A binder that meets aromatic rings, methionines and a stretch of loop backbone at a single site has two chemical demands to reconcile. Nonpolar side chains must fit closely enough to exclude water, while any polar groups buried alongside them must find new hydrogen-bond partners. This problem was posed here by a DUF1801 domain-containing protein from Pseudomonadota, approached with a 116-residue nanobody. All structures and effects on binding were computed, and none was measured.

The target sequence was: MPKPRAATIPDYIAAAPKPAQKNLRELYTILKKAAPKARETIKWSTPVFEDTRILFAFAAFKSHVNFMPTPAVLESFKKELAGYTTGKGSIQFPHDAPLPKTLIANIAKQRIKELRENDARWM

The starting nanobody was: QVQLQESGGGLVQAGGSLRLSCVASGRLSSYTLLVWFRQAPGKERKFVAAIFGAETDYAESVKGRFTISRDNAKNTVHLQMNSLKPEDTAVYYCHSYDMETGAAYWGKGTQVTVSS

Modelled complex:
């Protein structure tokens, strides 16, 4: 069942399942600090940070939060991500586990770098 | 595992129309973003249109001429292409991305050639 579309990232987080809200707030804070000039928006019912292209997205699901930078960035962090569930360009964080804050910040900075240096597309 | 198969490409005169279809052979979740991309010879792949639920998005170069739609019963996404121009000539690719799992798939592509 599709959820009502939130207008802002804070509204999205407030409407998310309660177990997800702590990690969503922390993830949002980390990404906002890494990309303070990025535009914040909702696309496809999903929080998105944009510069000249999408930098990264994130979303909450029943059992986890997804952080979605790019496949290329995640490949660069393959060793550090060995203990996490990953997809094409996504990392899953269980609601009941603390976020790896330094790792997330480093991944976000690398995505910003690949956009600025190589004009790399998000998708 | 999902397989995507495009169809409906071909040769058409400028000003004409084509309707592309992409049939998914596997299970697509309600969190699946479906996208059409195109690639002209020697050029980078470019975004054309996307659909997620009822939400659509279009590249500026195709707005008003192309319409993306989805038939959930047939597990199919369509791209209706009207008022075609020679610069629309490309291989058109169907792409799916599951927002929940990060699973992503590409079709093999279908050639669209618009002659003047």

Residues were numbered sequentially along each chain, without an antibody numbering scheme. In the starting model, the binder's Leu33 (CDR1), Phe52 and Glu55 (CDR2) gathered around target Trp44. CDR3 reached across target Phe61, Asn66 and Met68 to the loop bearing Lys88, and framework Phe37 lay against target Met123. Each mutant was built on, and compared with, the best design so far, termed the incumbent.

Tyr31Leu/Tyr97Phe changed a CDR1 tyrosine that rested on target Phe61 and a CDR3 tyrosine that hydrogen-bonded to the backbone of target Lys88. The pair was predicted to stabilize the complex, and this mutant became the incumbent. Leu31 still met Phe61, Phe97 packed against target Met68 and Met123, and binder Glu44 gained a salt bridge to target Arg121. A ring without a hydroxyl may suit the methionines better, although the two mutations could not be credited separately.

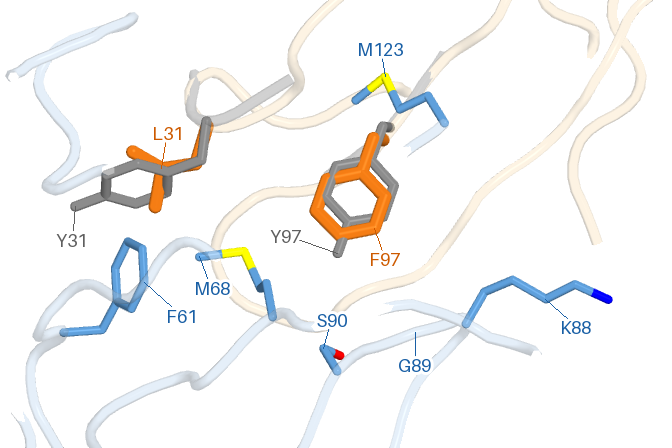
Tyr31Leu/Tyr97Phe near target Phe61, Met68, Lys88 and Met123, with old side chains gray, new ones orange and target residues blue. These views use one predicted model apiece and draw its polar contacts as dashes; the discussion ignores those that don't recur across predictions.

Leu33Val/Phe52Tyr altered two residues that lay against target Trp44, with Leu33 also reaching target Met123. The calculation strongly disfavored it and gave no reliable binding mode. The shorter valine may have left a gap, or the added hydroxyl may have fitted poorly.

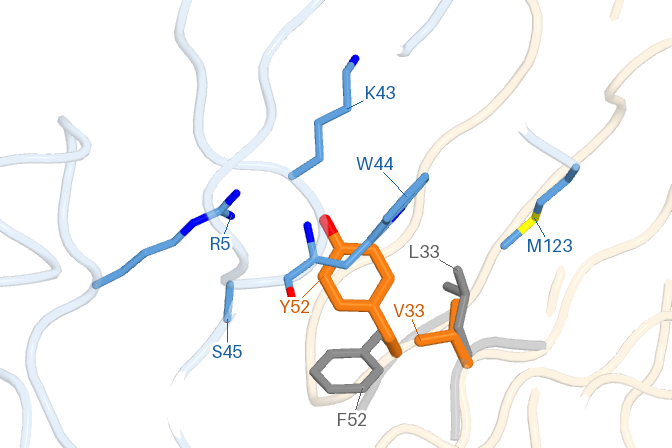
Leu33Val/Phe52Tyr overlaid on the incumbent's pose, near target Trp44 and Met123.

In Leu33Tyr/Met99Leu, the same leucine was replaced together with a CDR3 methionine that contacted target Thr46 and Met68 and bonded through its backbone to target Asn66. Severe destabilization was predicted. The mutant could not be placed with confidence, so crowding by the tyrosine and poor fit of the branched leucine both remained possible.

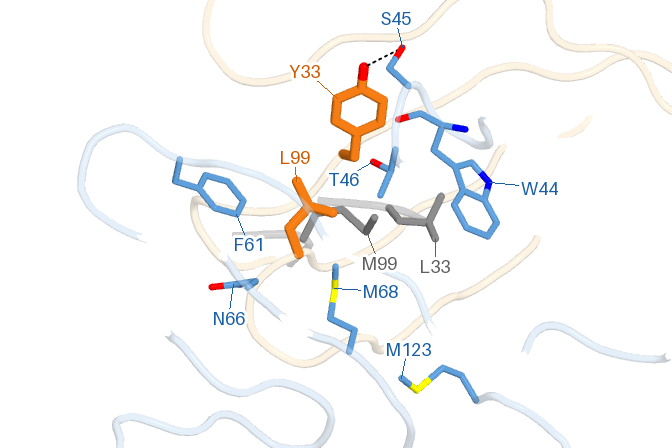
Leu33Tyr/Met99Leu among target Trp44, Thr46, Met68 and Met123.

Phe97Arg/Ala104Val exchanged the ring lying on target Met68 and Met123 and enlarged a CDR3 alanine that touched target Lys88. This combination was heavily disfavored, and its docking was uncertain. Burying a charge between methionines would plausibly be costly, though the valine may have contributed.

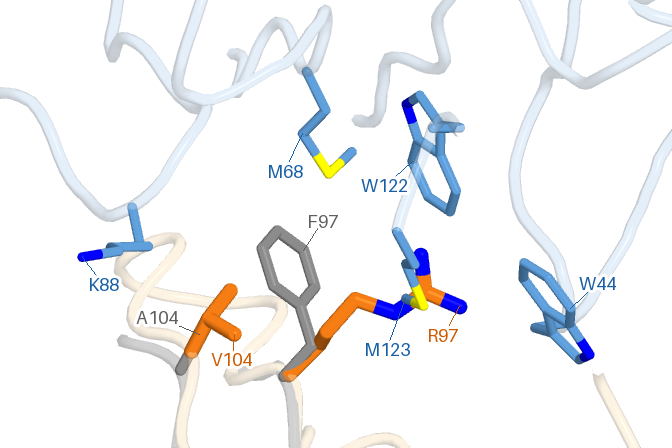
Phe97Arg/Ala104Val overlaid on the incumbent's pose, near target Met68, Lys88 and Met123.

Phe97Tyr/Met99Phe restored the original tyrosine and put a ring in place of the methionine on target Thr46 and Met68. It was predicted to destabilize the complex greatly, and no dependable pose emerged. Because Tyr97 had been accommodated in the starting design, the rigid Phe99 was the likelier obstacle.

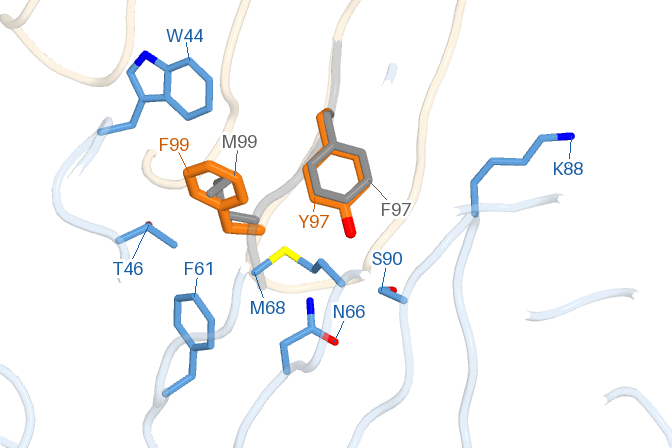
Phe97Tyr/Met99Phe overlaid on the incumbent's pose, near target Thr46, Met68 and Lys88.

Leu33Tyr alone changed the side chain that bridged target Trp44 and Met123. The calculation disfavored it by a wide margin, again without settling on an orientation. Tyr33 was therefore sufficient to disrupt the modelled interface, probably because the space could not hold its ring.

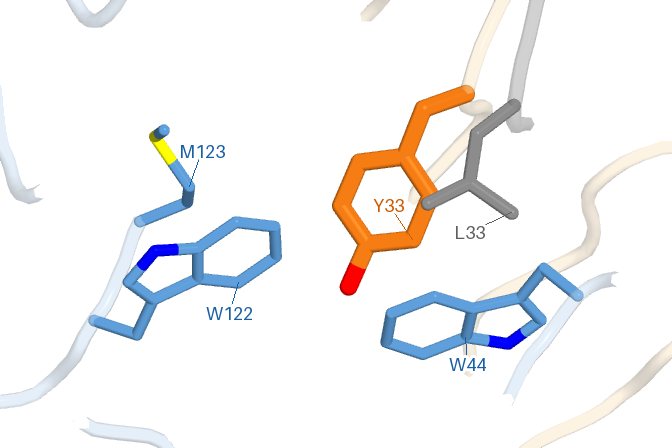
Leu33Tyr beside target Trp44, Trp122 and Met123.

His95Arg/Gly102Gln replaced two CDR3 residues, a histidine that grazed target Met123 and a glycine whose backbone bonded to that of target Lys88. The mutant was predicted to destabilize the complex. Arg95 remained marginal, while Gln102 lay against target Met68, Gly89 and Ser90 without the glycine's bond. Binder Glu55 gained a bond to target Ser45, but Phe97 and Met99 both lost Met68, and Met99 lost its bond to Asn66. The glutamine may have displaced better packing.

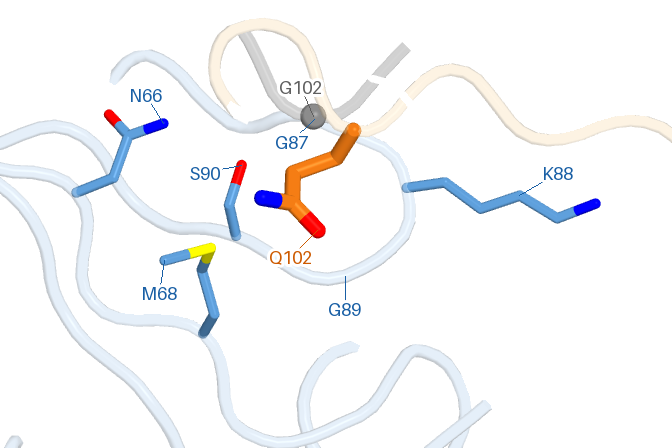
Gly102Gln near target Met68, Lys88, Gly89 and Ser90.

Phe97Leu substituted an aliphatic group for the ring on target Met68 and Met123. A large loss of stability was predicted, with no trustworthy model of the interface. Hydrophobicity alone seemed insufficient here, perhaps because leucine lacks the reach and flat face of phenylalanine.

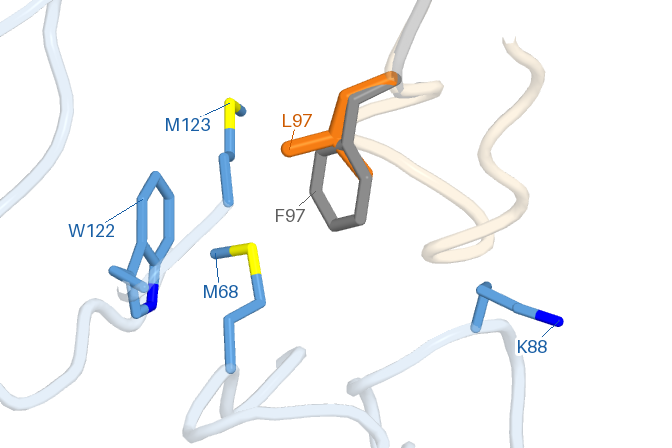
Phe97Leu overlaid on the incumbent's pose, near target Met68, Trp122 and Met123.

Asp57Phe/Gly102Ser combined a change to a CDR2 aspartate at the edge of target Trp44 with another to the glycine bonded to target Lys88. The calculation disfavored the pair. Phe57 packed on Trp44, but binder Glu55 lost its packing and backbone bond there. Ser102 touched target Gly89, the Lys88 bond passed to binder Thr101, and Phe97 traded target Met68 for Trp122. The new contacts appeared to come at the expense of established ones.

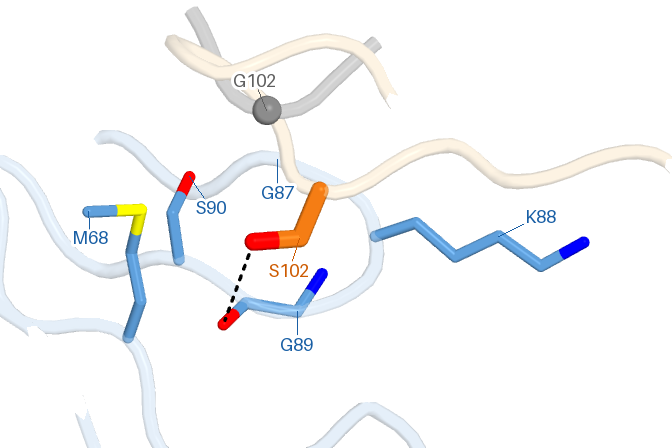
Gly102Ser near target Met68, Lys88, Gly89 and Ser90.

Glu55Met removed a carboxylate from a residue that formed a salt bridge with target Arg5, bonded to the backbone of target Trp44 and Ser45, and packed on the tryptophan. This single mutation was predicted to destabilize the complex severely. Met55 still touched Arg5 and Trp44 but made none of the polar interactions, which suggested that these were the glutamate's main contribution.

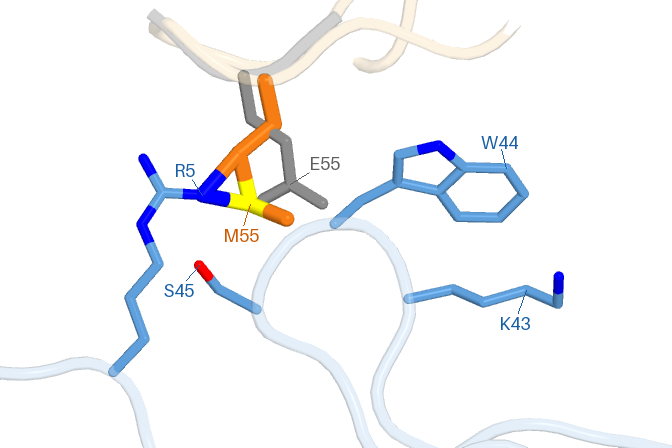
Glu55Met beside target Arg5, Trp44 and Ser45.

Thr101Asp changed a CDR3 residue that only brushed target Asn66, Gly87, Ser90 and Gln92. The calculation favored it, and it was carried forward as the new incumbent. Asp101 packed against target Gly87 and Lys88, its backbone bonded to target Lys88, Gly89 and Ser90, and its side chain also engaged the Lys88 backbone. Binder Phe97 gained target Trp122, and Met99 shifted from target Met68 and Asn66 to Trp44 and Trp122, while Glu100 gave up a bond to target His64. The short carboxylate probably helped fasten the two loops together, with the benefit arising from backbone bonding, since no salt bridge to the lysine appeared.

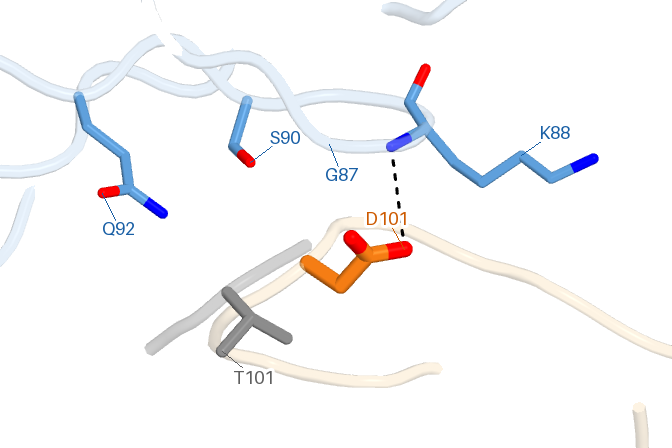
Thr101Asp near target Gly87, Lys88, Ser90 and Gln92.

Phe52Tyr/Asp98Gly added a hydroxyl to the ring on target Trp44 and removed a CDR3 side chain that scarcely reached target Met68. Destabilization was predicted. Tyr52 kept its packing, Gly98 stayed peripheral and binder Glu55 gained a bond to target Ser45. However, binder Asp57 lost the hydrogen bond it made to Trp44 in the incumbent, and Asp101 lost target Gly87 and its side-chain bond to Lys88. Glycine may have loosened CDR3, though the hydroxyl could also have been responsible.

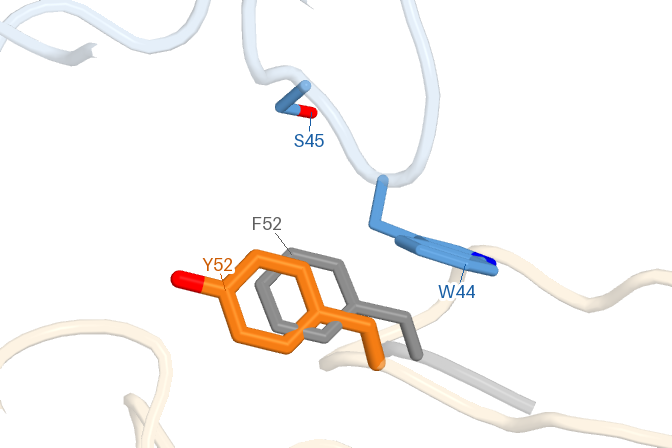
Phe52Tyr beside target Trp44 and Ser45.

Leu33Met placed a flexible, unbranched chain where leucine now packed on target Trp44 alone. It was strongly disfavored and yielded no convincing pose. Since the two residues are similar in size and hydrophobicity, the position seemed to depend on leucine's particular shape.

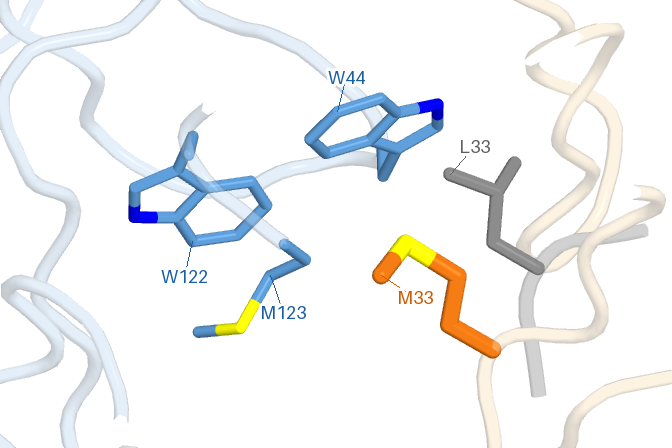
Leu33Met near target Trp44, Trp122 and Met123.

Phe97Leu/Glu100Arg replaced the ring on target Met68, Trp122 and Met123, and reversed the charge of a CDR3 residue that lay on target Phe61 with backbone bonds to Asn66 and Ser90. The complex was predicted to be far less stable. Leu97 no longer reached Met68, Arg100 lost the Ser90 bond, and binder Asp101 lost part of its hold on the target loop. This agreed with the earlier Phe97Leu result and left the arginine's own effect unresolved.

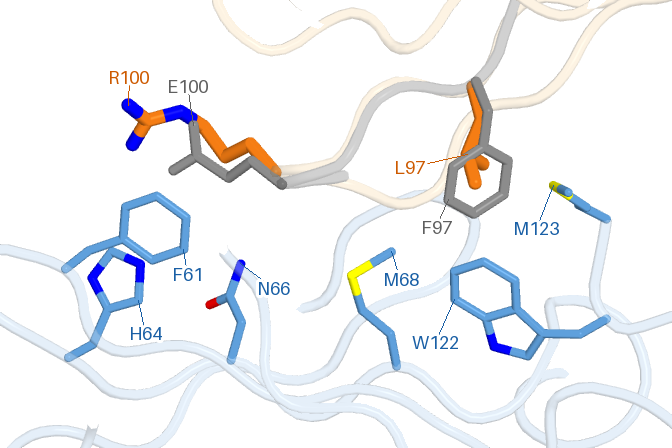
Phe97Leu/Glu100Arg among target Phe61, Asn66, Met68, Trp122 and Met123.

Leu33His/Asp57Gly changed two partners of target Trp44, one packed against it and one hydrogen-bonded to it. The calculation weighed heavily against this mutant, whose placement was unresolved. A polar ring at position 33 and the deletion of a hydrogen-bond acceptor could each have contributed.

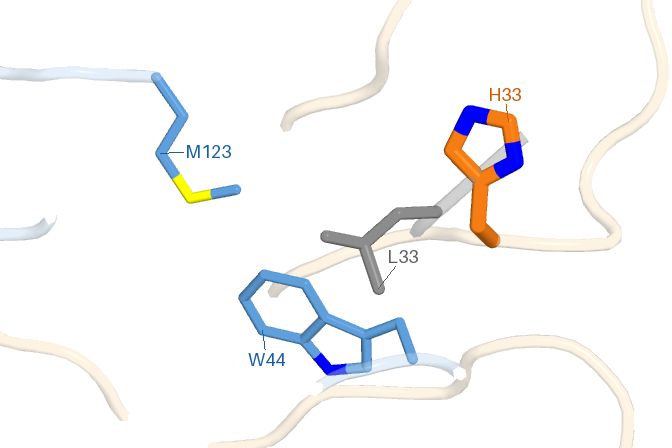
Leu33His overlaid on the incumbent's pose, near target Trp44 and Met123.

Leu31His introduced a ring where leucine by now made only glancing contact with target Phe61. It was predicted to destabilize the complex. His31 did pack on Phe61, and binder Met99 regained its bond to target Asn66, but Phe97 and Met99 both lost target Trp122 and Met99 lost Trp44. Binder Arg45 also approached the like charge of target Arg121. Closer contact at this edge may have shifted the nanobody off its central packing.

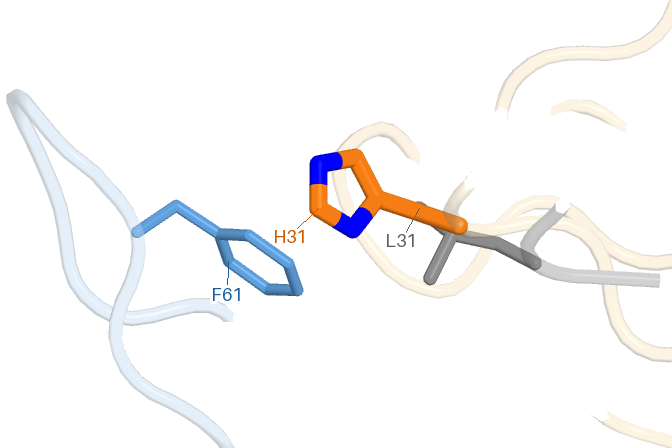
Leu31His beside target Phe61.

Leu33Val/Phe52Tyr was then made in the Asp101 background, where both original residues lay on target Trp44. As before, the calculation strongly disfavored it and found no secure pose. Tyr52 had retained its packing when paired with Gly98, which pointed to valine as the more disruptive change.

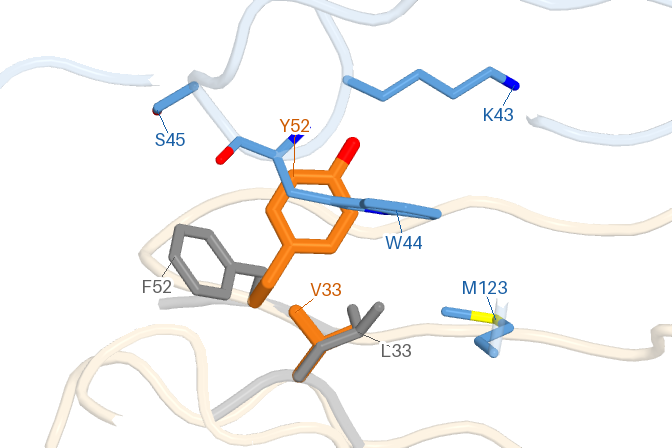
Leu33Val/Phe52Tyr overlaid on the Asp101 incumbent's pose, near target Trp44 and Met123.

Ala50Tyr/Ala54Asp altered two CDR2 alanines, the first just touching target Trp44 and the second lacking any steady contact. This mutant was disfavored. Asp54 remained uninvolved, whereas Tyr50 packed on Trp44 and binder Glu55 and Asp57 lost their hydrogen bonds to that residue. The added ring probably crowded a tryptophan that was already well surrounded.

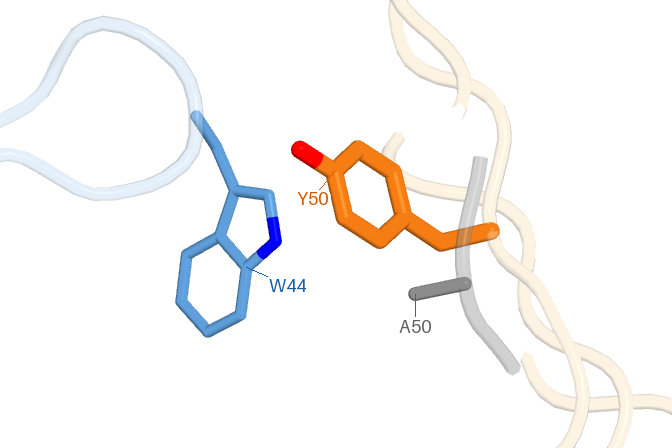
Ala50Tyr beside target Trp44.

Leu33Ile/Phe52Leu reshaped both hydrophobic side chains flanking target Trp44. Pronounced destabilization was predicted, and the docking could not be trusted. Moving the branch point at position 33 and removing the ring at 52 may each have spoiled the fit.

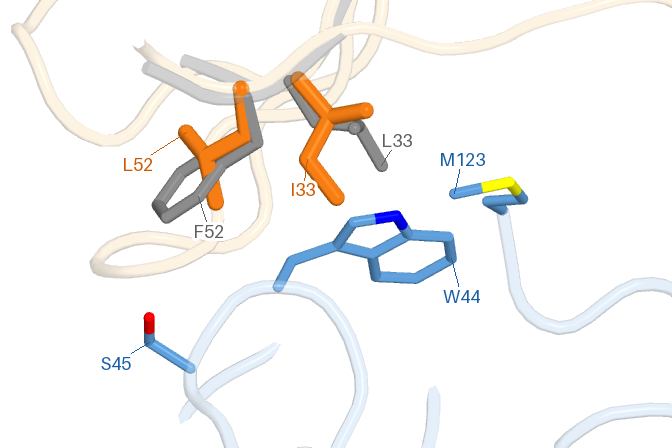
Leu33Ile/Phe52Leu overlaid on the incumbent's pose, near target Trp44, Ser45 and Met123.

The best design overall was thus Tyr31Leu/Tyr97Phe/Thr101Asp. It had a confidently modelled interface and was predicted to form a much more stable complex than the starting nanobody.

Its sequence was: QVQLQESGGGLVQAGGSLRLSCVASGRLSSLTLLVWFRQAPGKERKFVAAIFGAETDYAESVKGRFTISRDNAKNTVHLQMNSLKPEDTAVYYCHSFDMEDGAAYWGKGTQVTVSS

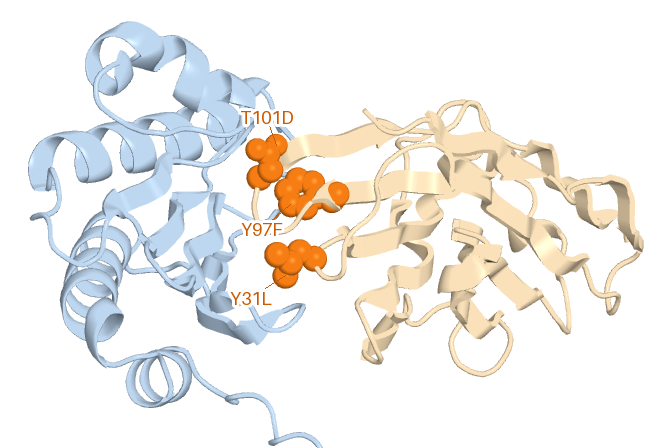
The final complex, with the target pale blue, the binder pale orange and the side chains at mutated positions 31, 97 and 101 as orange spheres.

Taken together, the predictions favored a close, uncrowded fit around target Trp44, supplied by binder Leu33 and Phe52 and edged by the carboxylates of Glu55 and Asp57, with Glu55 also pairing with target Arg5. The patch formed by target Met68, Trp122 and Met123 was best served by phenylalanine at binder position 97, with the flexible Met99 alongside. The target loop from Gly87 to Ser90 called for hydrogen bonds to its backbone, which Asp101 provided.

The calculations argued against replacing Leu33, since every mutant that did so lost a reliable pose, and against a smaller aliphatic residue at 97 or a nonpolar one at 55. Extra rings near Trp44, side chains at Gly102 and glycine at 98 were also disfavored, although only in combination with other mutations. Histidine at 31 was disfavored on its own despite touching target Phe61 more closely. On this surface, the predictions favored added contacts only when the tryptophan packing and the backbone bonding were largely preserved.